# Nanobody mutations against a putative Acidithiobacillus ferredoxin

The target, a putative ferredoxin from Acidithiobacillus: MGLVQFISPRIGGDWSMSCRNHQSISLLKMARMWNVPLPVQCRKGLCGTCAVRVTPQGKQQQLCLSAFERQTLRCLGKLPAVLDSEGQKPWKGPYWRLACQCIVGTGDQFFVAF

The starting nanobody, numbered sequentially along its chain: EVQLVESGGGLVQPGGSLTLSCAASGSSFSKYLMAWYRQAPGKKRELVAGISNDGMIIYMDSVKGRFTISRDNAKNSVYLQMNSLRAEDTAVYYCAAIDFTDDVSYHYWGQGTLVTVSS

A model of the two together, with the target as the first chain:
Amino acid sequence: MGLVQFISPRIGGDWSMSCRNHQSISLLKMARMWNVPLPVQCRKGLCGTCAVRVTPQGKQQQLCLSAFERQTLRCLGKLPAVLDSEGQKPWKGPYWRLACQCIVGTGDQFFVAF
Amino acid sequence: EVQLVESGGGLVQPGGSLTLSCAASGSSFSKYLMAWYRQAPGKKRELVAGISNDGMIIYMDSVKGRFTISRDNAKNSVYLQMNSLRAEDTAVYYCAAIDFTDDVSYHYWGQGTLVTVSS
């Protein structure tokens, strides 16, 4: 079961939505299916405009950004130094992610701010 | 292409329970995302709960834990079990079938069923 809560002034600030599924899905596709108003349209991370703040909940998670996602976030000024190298990193707080690259799978719980 | 008929609305006391049903006719029920929306007087229509064709379930935060959405593809039906009802749940409830193709949503709507929560 994957759970996502979307929190944003674009949806009234106090409004959140929890999702349950049995298969992996990107944050972008989840938002489009249910009309969560992400600030820009972005497909497959090509334009870099779908960056959202993602905070994992619950048990410790690892994060391995692709070179493409790192480069895109770096160009946007949204890549912290701790993530600016290859390899798995502890995901200990809110980090910017491209919504099209952030996958929600079984056991994931995310708060997503935008 | 799909026609939706809601039923089960009515008057209920605070703390009570009600089950809404939505029967679909027409093509290919199993391909649709199904949802319940509601619209209170003077408010915009809002998503209450949704269930995808592959088992994803979404609730608005204020109903999570009190409402349960389910679907029965064999009966072309979707249900909303509403427990612990509050006055703010008073609204016209609409069933929706959502065709989500190529990352674009198209909604088909029922006519609505009124739920009134009052002493």
């Amino acid at each position: 079961m994957g759970l996502v809560q979307f929190i944003s002034p674009r949806i009234g600030g106090d409004w959140s939505m929890s999702c349950r599924n049995h298969q992996s899905i990107s944050l972008l596709k989840m938002a489009r299916m249910w009309n969560v108003p992400l600030p820009v349209q972005c497909r497959k991370g090509l334009c870099g405009t779908c960056a959202v703040r993602v905070t994992p909940q619950g048990k410790q998670q690892q994060l391995c950004l692709s070179a493409f996602e790192r480069q895109t976030l770096r160009c946007l000024g949204k890549l912290p130094a701790v993530l600016d190298s290859e390899g798995q990193k502890p995901w200990k707080g809110p980090y910017w992610r491209l919504a099209c690259q952030c996958i929600v799978g079984t056991g994931d719980q995310f708060f997503v701010a935008f | 292409e799909v026609q939706l008929v809601e039923s089960g609305g009515g008057l209920v006391q605070p703390g009570g329970s009600l089950t809404l049903s939505c029967a679909a006719s027409g093509s290919s029920f199993s391909k649709y995302l199904m949802a319940w929306y509601r619209q209170a007087p003077g408010k915009k229509r809002e998503l209450v709960a949704g269930i995808s064709n592959d088992g994803m379930i979404i609730y608005m935060d204020s109903v999570k834990g009190r409402f349960t959405i389910s679907r029965d593809n064999a009966k072309n039906s979707v249900y909303l079990q509403m427990n612990s009802l509050r006055a703010e749940d008073t609204a016209v409830y609409y069933c929706a079938a959502i065709d989500f193709t190529d990352d674009v949503s198209y909604h088909y709507w029922g006519q609505g069923t009124l739920v009134t929560v009052s002493s």

All structures and binding outcomes here are computed predictions, and none has been measured.

## The CDR2 strand and CDR3

Variant 1. What happens when the starting binder has leucine in place of Ile57, in CDR2, and tyrosine in place of His107, in CDR3?

Result: Predicted affinity is higher, and the variant becomes the current lead with both mutations. Leu57 keeps the backbone hydrogen bond to target Arg20, though it loses isoleucine's packing against that residue. Position 107 only grazes target Asn35, before and after. Farther along, binder Asp61 gains contact with target Met17 and a hydrogen bond to the backbone of target Ser18. A better fit along this target strand may explain the gain, but neither mutation can be credited alone.

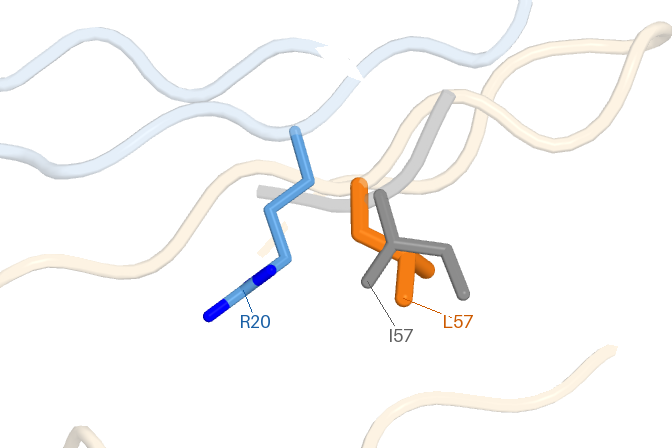
Leucine (orange) in place of the binder's Ile57 (gray), with target Arg20 in blue. Throughout, dashed lines are the polar contacts of just the one model drawn; the text goes by what most predictions agree on, which may be fewer bonds.

Variant 2. How does the current lead respond to isoleucine in place of Gly55 and tryptophan in place of Met56, both in CDR2?

Result: Predicted affinity is much lower, so neither mutation is kept. Met56 lay against target Cys19, Asn21, Met33 and Trp34. Tryptophan loses Asn21 and Trp34 and reaches target Met17, Ser18 and Ile25. Where Gly55 just brushed target His22, Ile55 meets target Gln23 and takes over the backbone bond to Arg20. The binder shifts, with its Leu57 now pairing with target Ser18. The added bulk seems to push CDR2 out of register, though either mutation could be responsible.

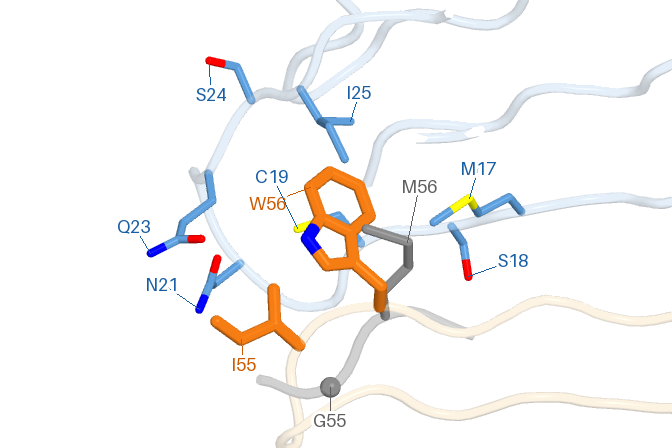
Tryptophan in place of Met56 and isoleucine in place of Gly55, with target residues including Met17, Cys19, Asn21 and Gln23.

Variant 3. What follows from methionine in place of Ile58, in CDR2, together with leucine in place of Phe100, in CDR3?

Result: The pair gives far lower predicted affinity and is dropped. In the current lead, Ile58 sits among target Met17, Cys19 and Trp34, while Phe100 rests on the helical target residues Lys29, Arg32 and Met33. The variant cannot be placed reliably on the target, so its contacts are unknown. Both replacements are hydrophobic, which suggests that shape matters at one or both sites.

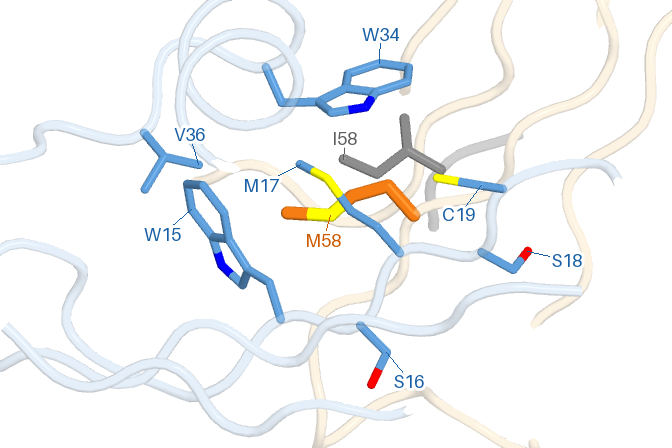
Methionine in place of Ile58, with target residues including Met17, Cys19 and Trp34.

Variant 4. What is the effect of serine in place of Tyr59, in CDR2?

Result: This variant has higher predicted affinity and becomes the current lead. Serine makes the same backbone hydrogen bond with target Ser18 as tyrosine did, since that bond uses no side-chain atoms. Elsewhere, binder Lys64 loses its contact with the same target serine. These contacts do not explain the improvement.

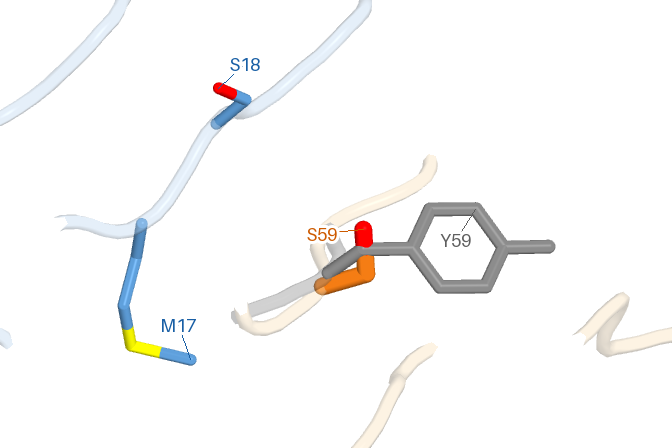
Serine in place of Tyr59, beside target Met17 and Ser18.

Variant 5. Suppose the binder has tyrosine in place of Ser59 and aspartate in place of Phe100. How does it fare?

Result: Predicted affinity is much lower, and the current lead stands. Asp100 forms a salt bridge with target Lys29, giving up the ring's broad contact with Lys29, Arg32 and Met33. The backbone at binder position 59 switches from target Ser18 to Ser16, which loses its backbone bond with binder Asp61, and binder Met56 leaves target Cys19. One charge pair may be a poor trade for a buried ring, but the variant also undoes the previous gain, so aspartate's share is uncertain.

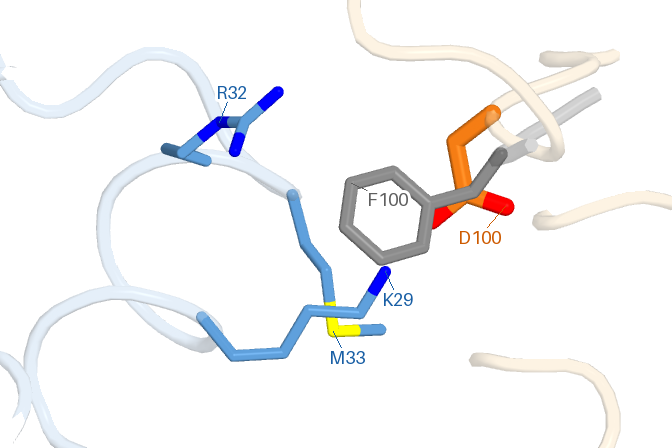
Aspartate in place of Phe100, with target Lys29, Arg32 and Met33.

## Around the target's Trp34

Variant 6. What does tryptophan in place of Ile51, in CDR2, do?

Result: It lowers predicted affinity and is not kept. Both side chains make only marginal contact with target Trp34, so the larger ring adds no real packing. Binder Asp61 also loses contact with target Met17. Position 51 usually points into a nanobody's own core, so extra bulk there may disturb the interface indirectly.

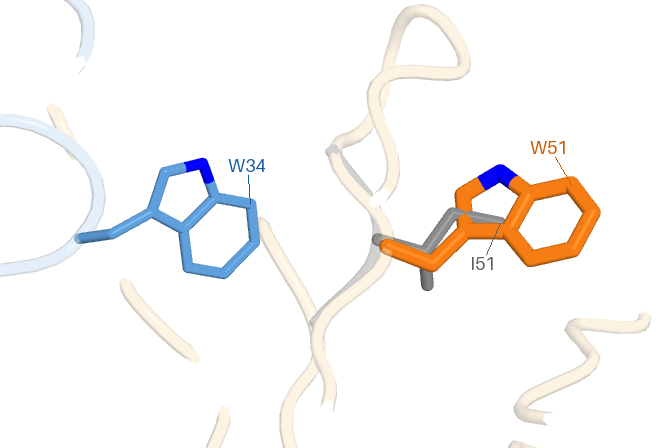
Tryptophan in place of Ile51, with target Trp34.

Variant 7. How does the binder fare with asparagine in place of Met56?

Result: Predicted affinity is far lower, so Met56 stays. In the current lead, methionine touches target Cys19, Asn21, Ile25, Met33 and Trp34, spanning strand and helix. Asparagine keeps only Cys19 and adds a hydrogen bond to the backbone of target Arg20. More distant contacts also go, including binder Leu47 with target Met17 and binder Asp61 with target Gln5. This largely nonpolar site appears to suit a long, flexible hydrophobic side chain, for which a new hydrogen bond does not compensate.

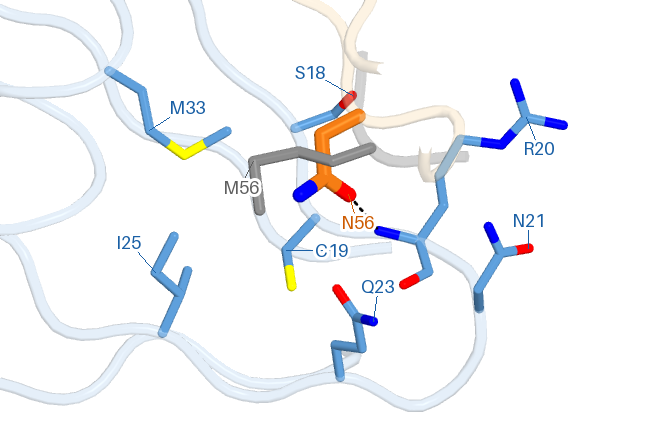
Asparagine in place of Met56, with target residues including Cys19, Arg20, Ile25 and Met33.

Variant 8. What comes of valine in place of Gly50, at the start of CDR2?

Result: The variant is set aside with much lower predicted affinity. Gly50 lies just within reach of target Trp34, and with valine no dependable model of the complex emerges. Glycine has no side chain, so a plausible inference is that it leaves room for the target's ring, which a branched valine would crowd.

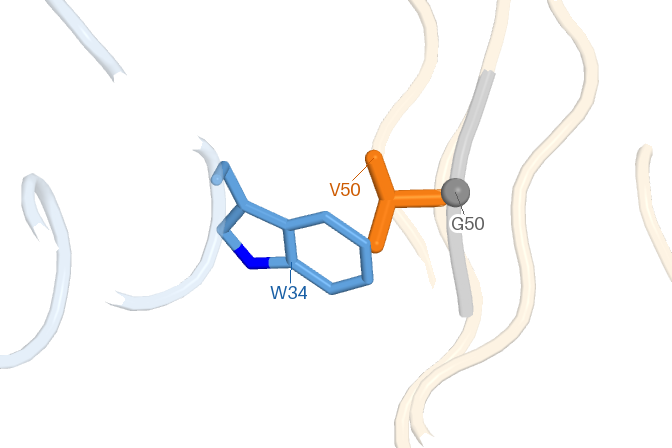
Valine in place of Gly50, overlaid on the current lead's pose beside target Trp34.

## The target's helix and neighboring strand

Variant 9. What changes with tyrosine in place of Phe100, in CDR3?

Result: Predicted affinity is about the same, and the current lead keeps Phe100. Tyrosine still lies against target Arg32 and Met33, though no longer against Lys29. A six-membered aromatic ring can cover both an arginine side chain and a methionine, and preserving that arrangement seems to be enough.

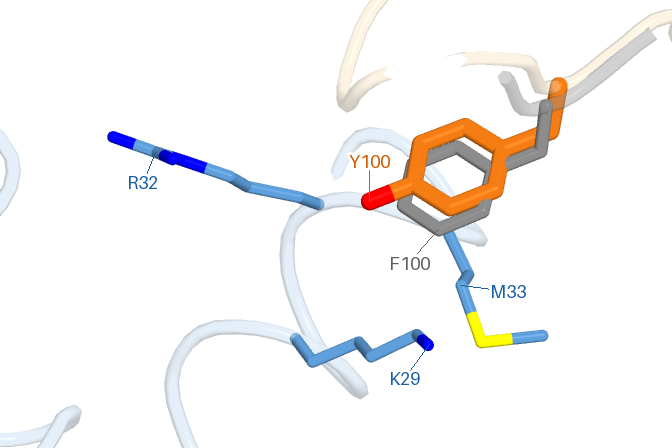
Tyrosine in place of Phe100, with target Lys29, Arg32 and Met33.

Variant 10. What if CDR2 carries both valine in place of Gly50 and proline in place of Leu57?

Result: Predicted affinity is far lower, and neither mutation goes forward. The binder's placement is too uncertain to show what becomes of Gly50's slight contact with target Trp34 or Leu57's backbone bond with target Arg20. Proline lacks an amide hydrogen and often disrupts strand pairing. However, Val50 alone already caused a large drop, so proline's own effect cannot be read here.

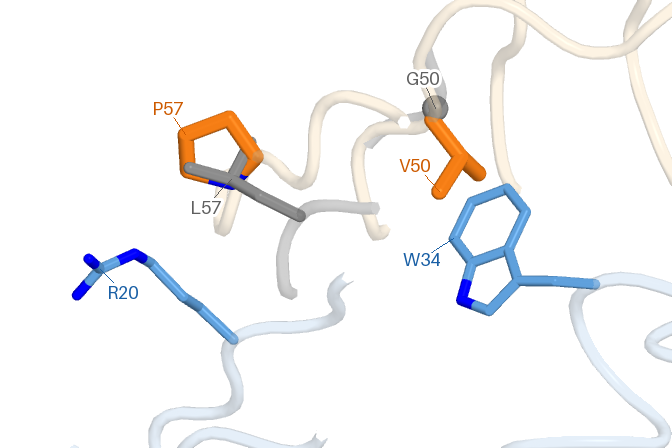
Proline in place of Leu57 and valine in place of Gly50, overlaid on the current lead's pose with target Arg20 and Trp34.

Variant 11. How do leucine in place of Ala35, in CDR1, and histidine in place of Phe100 affect the binder?

Result: Together they give much lower predicted affinity and are discarded. Leu35 presses against target Trp34, which alanine scarcely reached. His100 exchanges phenylalanine's packing along the helix for a hydrogen bond to the backbone of target Met33. The binder also slides: its Leu57 and Ser59 now pair with target Ser18 and Ser16, and its Met56 loses target Asn21 and Trp34. Crowding at position 35, the more polar ring at 100, or both could drive this shift.

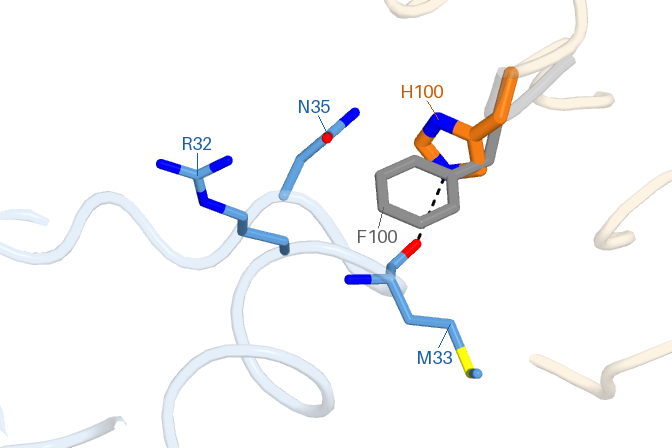
Histidine in place of Phe100, with the earlier binder overlaid on the new pose beside target Arg32, Met33 and Asn35.

Variant 12. What does leucine in place of the binder's Phe100 do on its own?

Result: Predicted affinity is much lower, so phenylalanine remains. Leucine holds on to target Met33 but loses Lys29 and Arg32. A branched aliphatic group apparently cannot cover these long side chains as a flat ring does. This mutation could account for the drop in variant 3 by itself, leaving the effect of Met58 unresolved.

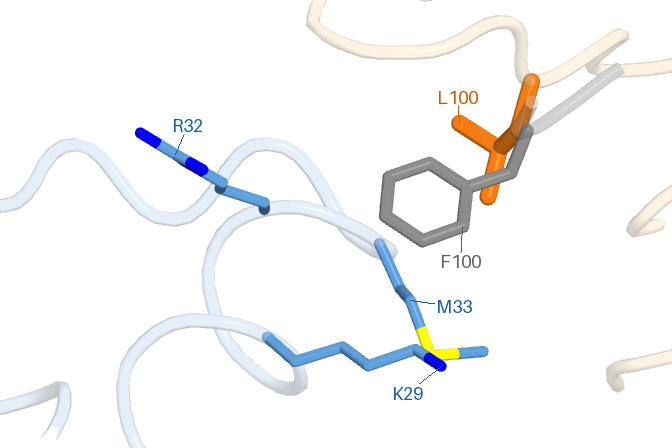
Leucine in place of Phe100, with target Lys29, Arg32 and Met33.

Variant 13. Back in CDR2, what is the effect of histidine in place of Ser59?

Result: There is essentially no change in predicted affinity, and Ser59 is retained. The backbone bond with target Ser18 persists, and the histidine ring adds no packing. Binder Lys64 is no longer close to target Arg20, but separating these positive charges brings no evident benefit.

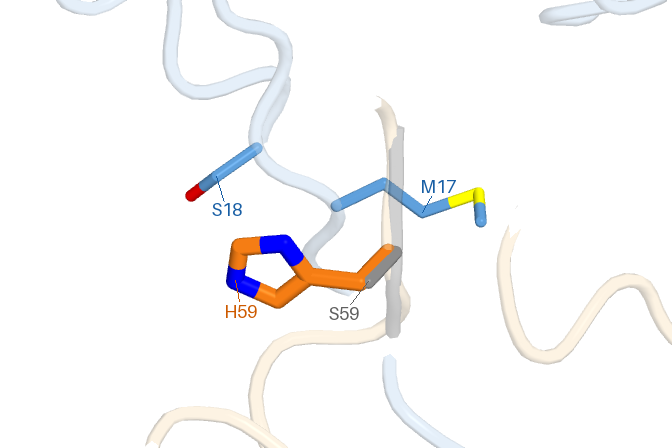
Histidine in place of Ser59, beside target Met17 and Ser18.

Variant 14. What happens with aspartate in place of Leu57 and glutamine in place of Ile58, side by side in CDR2?

Result: Predicted affinity is far lower, leaving the current lead as it was. Leu57 paired with the backbone of target Arg20, and Ile58 nestled against target Met17, Cys19 and Trp34. No trustworthy binding arrangement is found for the variant. Burying a polar glutamine in that nonpolar patch is a likely cost, and aspartate is a poor strand former, but the two effects cannot be separated.

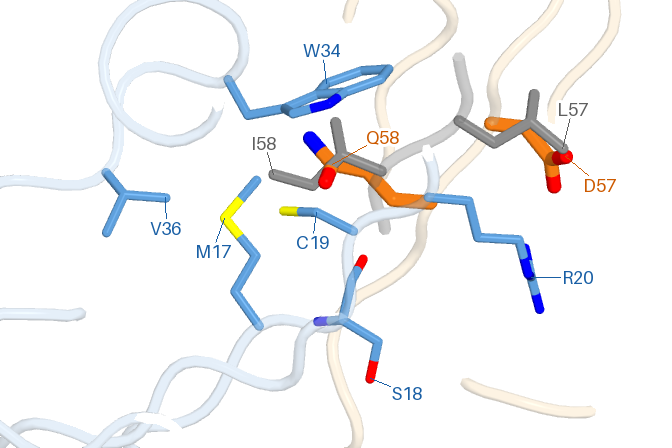
Glutamine in place of Ile58 and aspartate in place of Leu57, with target residues including Met17, Cys19, Arg20 and Trp34.

Variant 15. How does the binder respond to serine in place of Phe100?

Result: With serine, predicted affinity is much lower, and the mutation is dropped. The ring's contact with target Lys29, Arg32 and Met33 shrinks to a faint touch on Met33. Binder Leu47, Met56 and Met60 also lose their contacts with target Met17, Cys19 and Asp14, respectively. The ring may therefore help seat the rest of the binder as well as cover the helix.

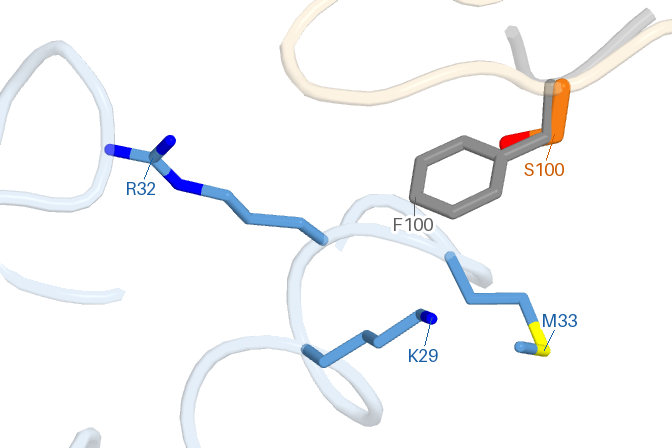
Serine in place of Phe100, with target Lys29, Arg32 and Met33.

## Along CDR2

Variant 16. What follows from tryptophan in place of the binder's Ser59?

Result: Predicted affinity is higher, making this variant the current lead. Trp59 keeps the backbone bond with target Ser18 and adds packing against target Leu3, Ser18 and Arg20. Binder Asp61 gives up its bond to the backbone of target Ser18. Binder Lys64 is also no longer near target Arg20, but histidine achieved that without a gain. The likelier cause is the broad indole ring, which covers a surface that tyrosine, serine and histidine did not.

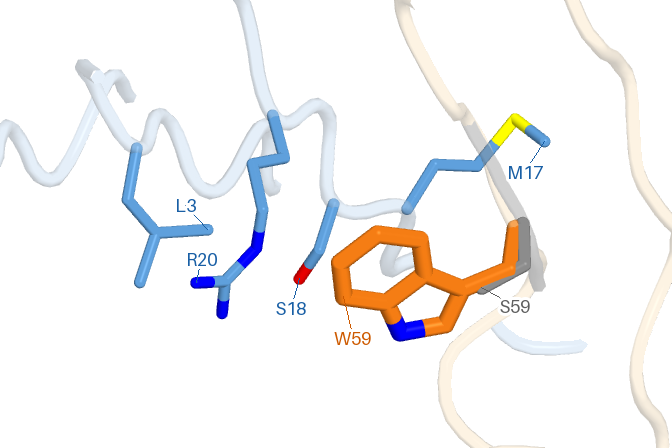
Tryptophan in place of Ser59, with target Leu3, Met17, Ser18 and Arg20.

Variant 17. What does threonine in place of Asp54, in the CDR2 turn, do?

Result: Predicted affinity stays roughly level, and the mutation is not adopted. Aspartate only skims the target's loop residues His22 and Gln23, and threonine skims His22 alone. With so little contact, the negative charge seems to contribute little.

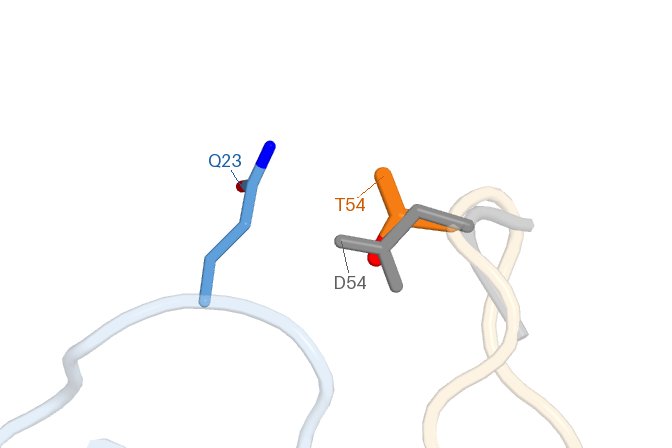
Threonine in place of Asp54, with target Gln23.

Variant 18. With Trp59 now in the binder, what is the effect of valine in place of Gly50?

Result: Predicted affinity is again far lower, and Gly50 stays. As in variant 8, a design in which glycine lightly touches target Trp34 gives way to one that cannot be positioned with confidence. The added packing at position 59 does not appear to relieve the need for space here.

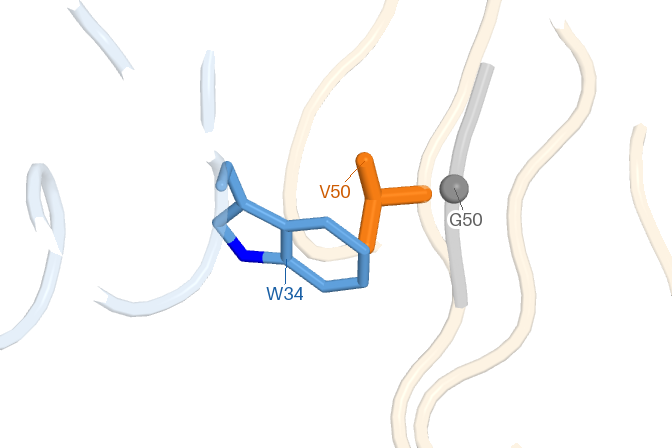
Valine in place of Gly50, overlaid on the current lead's pose with target Trp34.

## The whole interface

The best design overall is variant 16: EVQLVESGGGLVQPGGSLTLSCAASGSSFSKYLMAWYRQAPGKKRELVAGISNDGMLIWMDSVKGRFTISRDNAKNSVYLQMNSLRAEDTAVYYCAAIDFTDDVSYYYWGQGTLVTVSS

Relative to the start, it has leucine in place of Ile57, tryptophan in place of Tyr59 and tyrosine in place of His107. Its predicted affinity is much higher than that of the starting nanobody, and its interface is modelled with confidence.

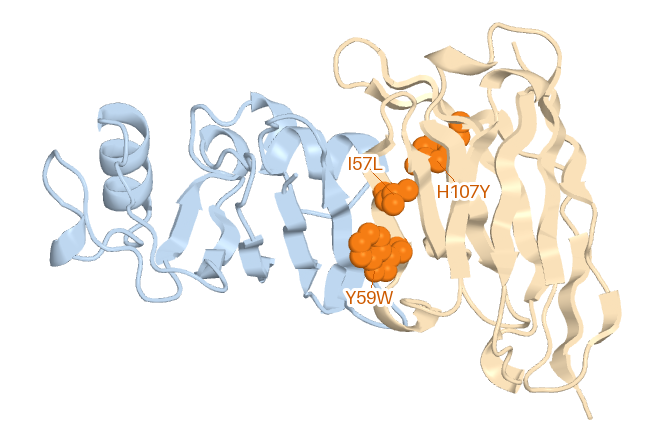
The final complex, with the target in pale blue, the binder in pale orange and the side chains that differ from the start as orange spheres.

The predictions favor a binder that pairs with the target's strand in one register, with binder positions 57, 59 and 61 making backbone bonds to target Arg20, Ser18 and Ser16. Every variant that slipped from this register had much lower predicted affinity. Position 59 accepts several side chains, and tryptophan, which reaches target Leu3 and Arg20, does best among those tried.

Beside the strand, the predictions favor nonpolar cover for target Cys19, Met33 and Trp34, supplied by binder Leu33, Met56, Ile58 and Ile98. Flexible methionine is preferred at 56, while the case for isoleucine at 58 rests on its contacts and on paired mutations. Against the helix, position 100 calls for phenylalanine or tyrosine. Position 54, at the edge, takes aspartate or threonine about equally well.

The predictions argue against added bulk at binder Gly50 and Ile51, a short polar side chain at 56, and a small or aliphatic one at 100. They also disfavor giving up packing at 56 or 100 for a hydrogen bond or salt bridge, since every variant that made this exchange had much lower predicted affinity.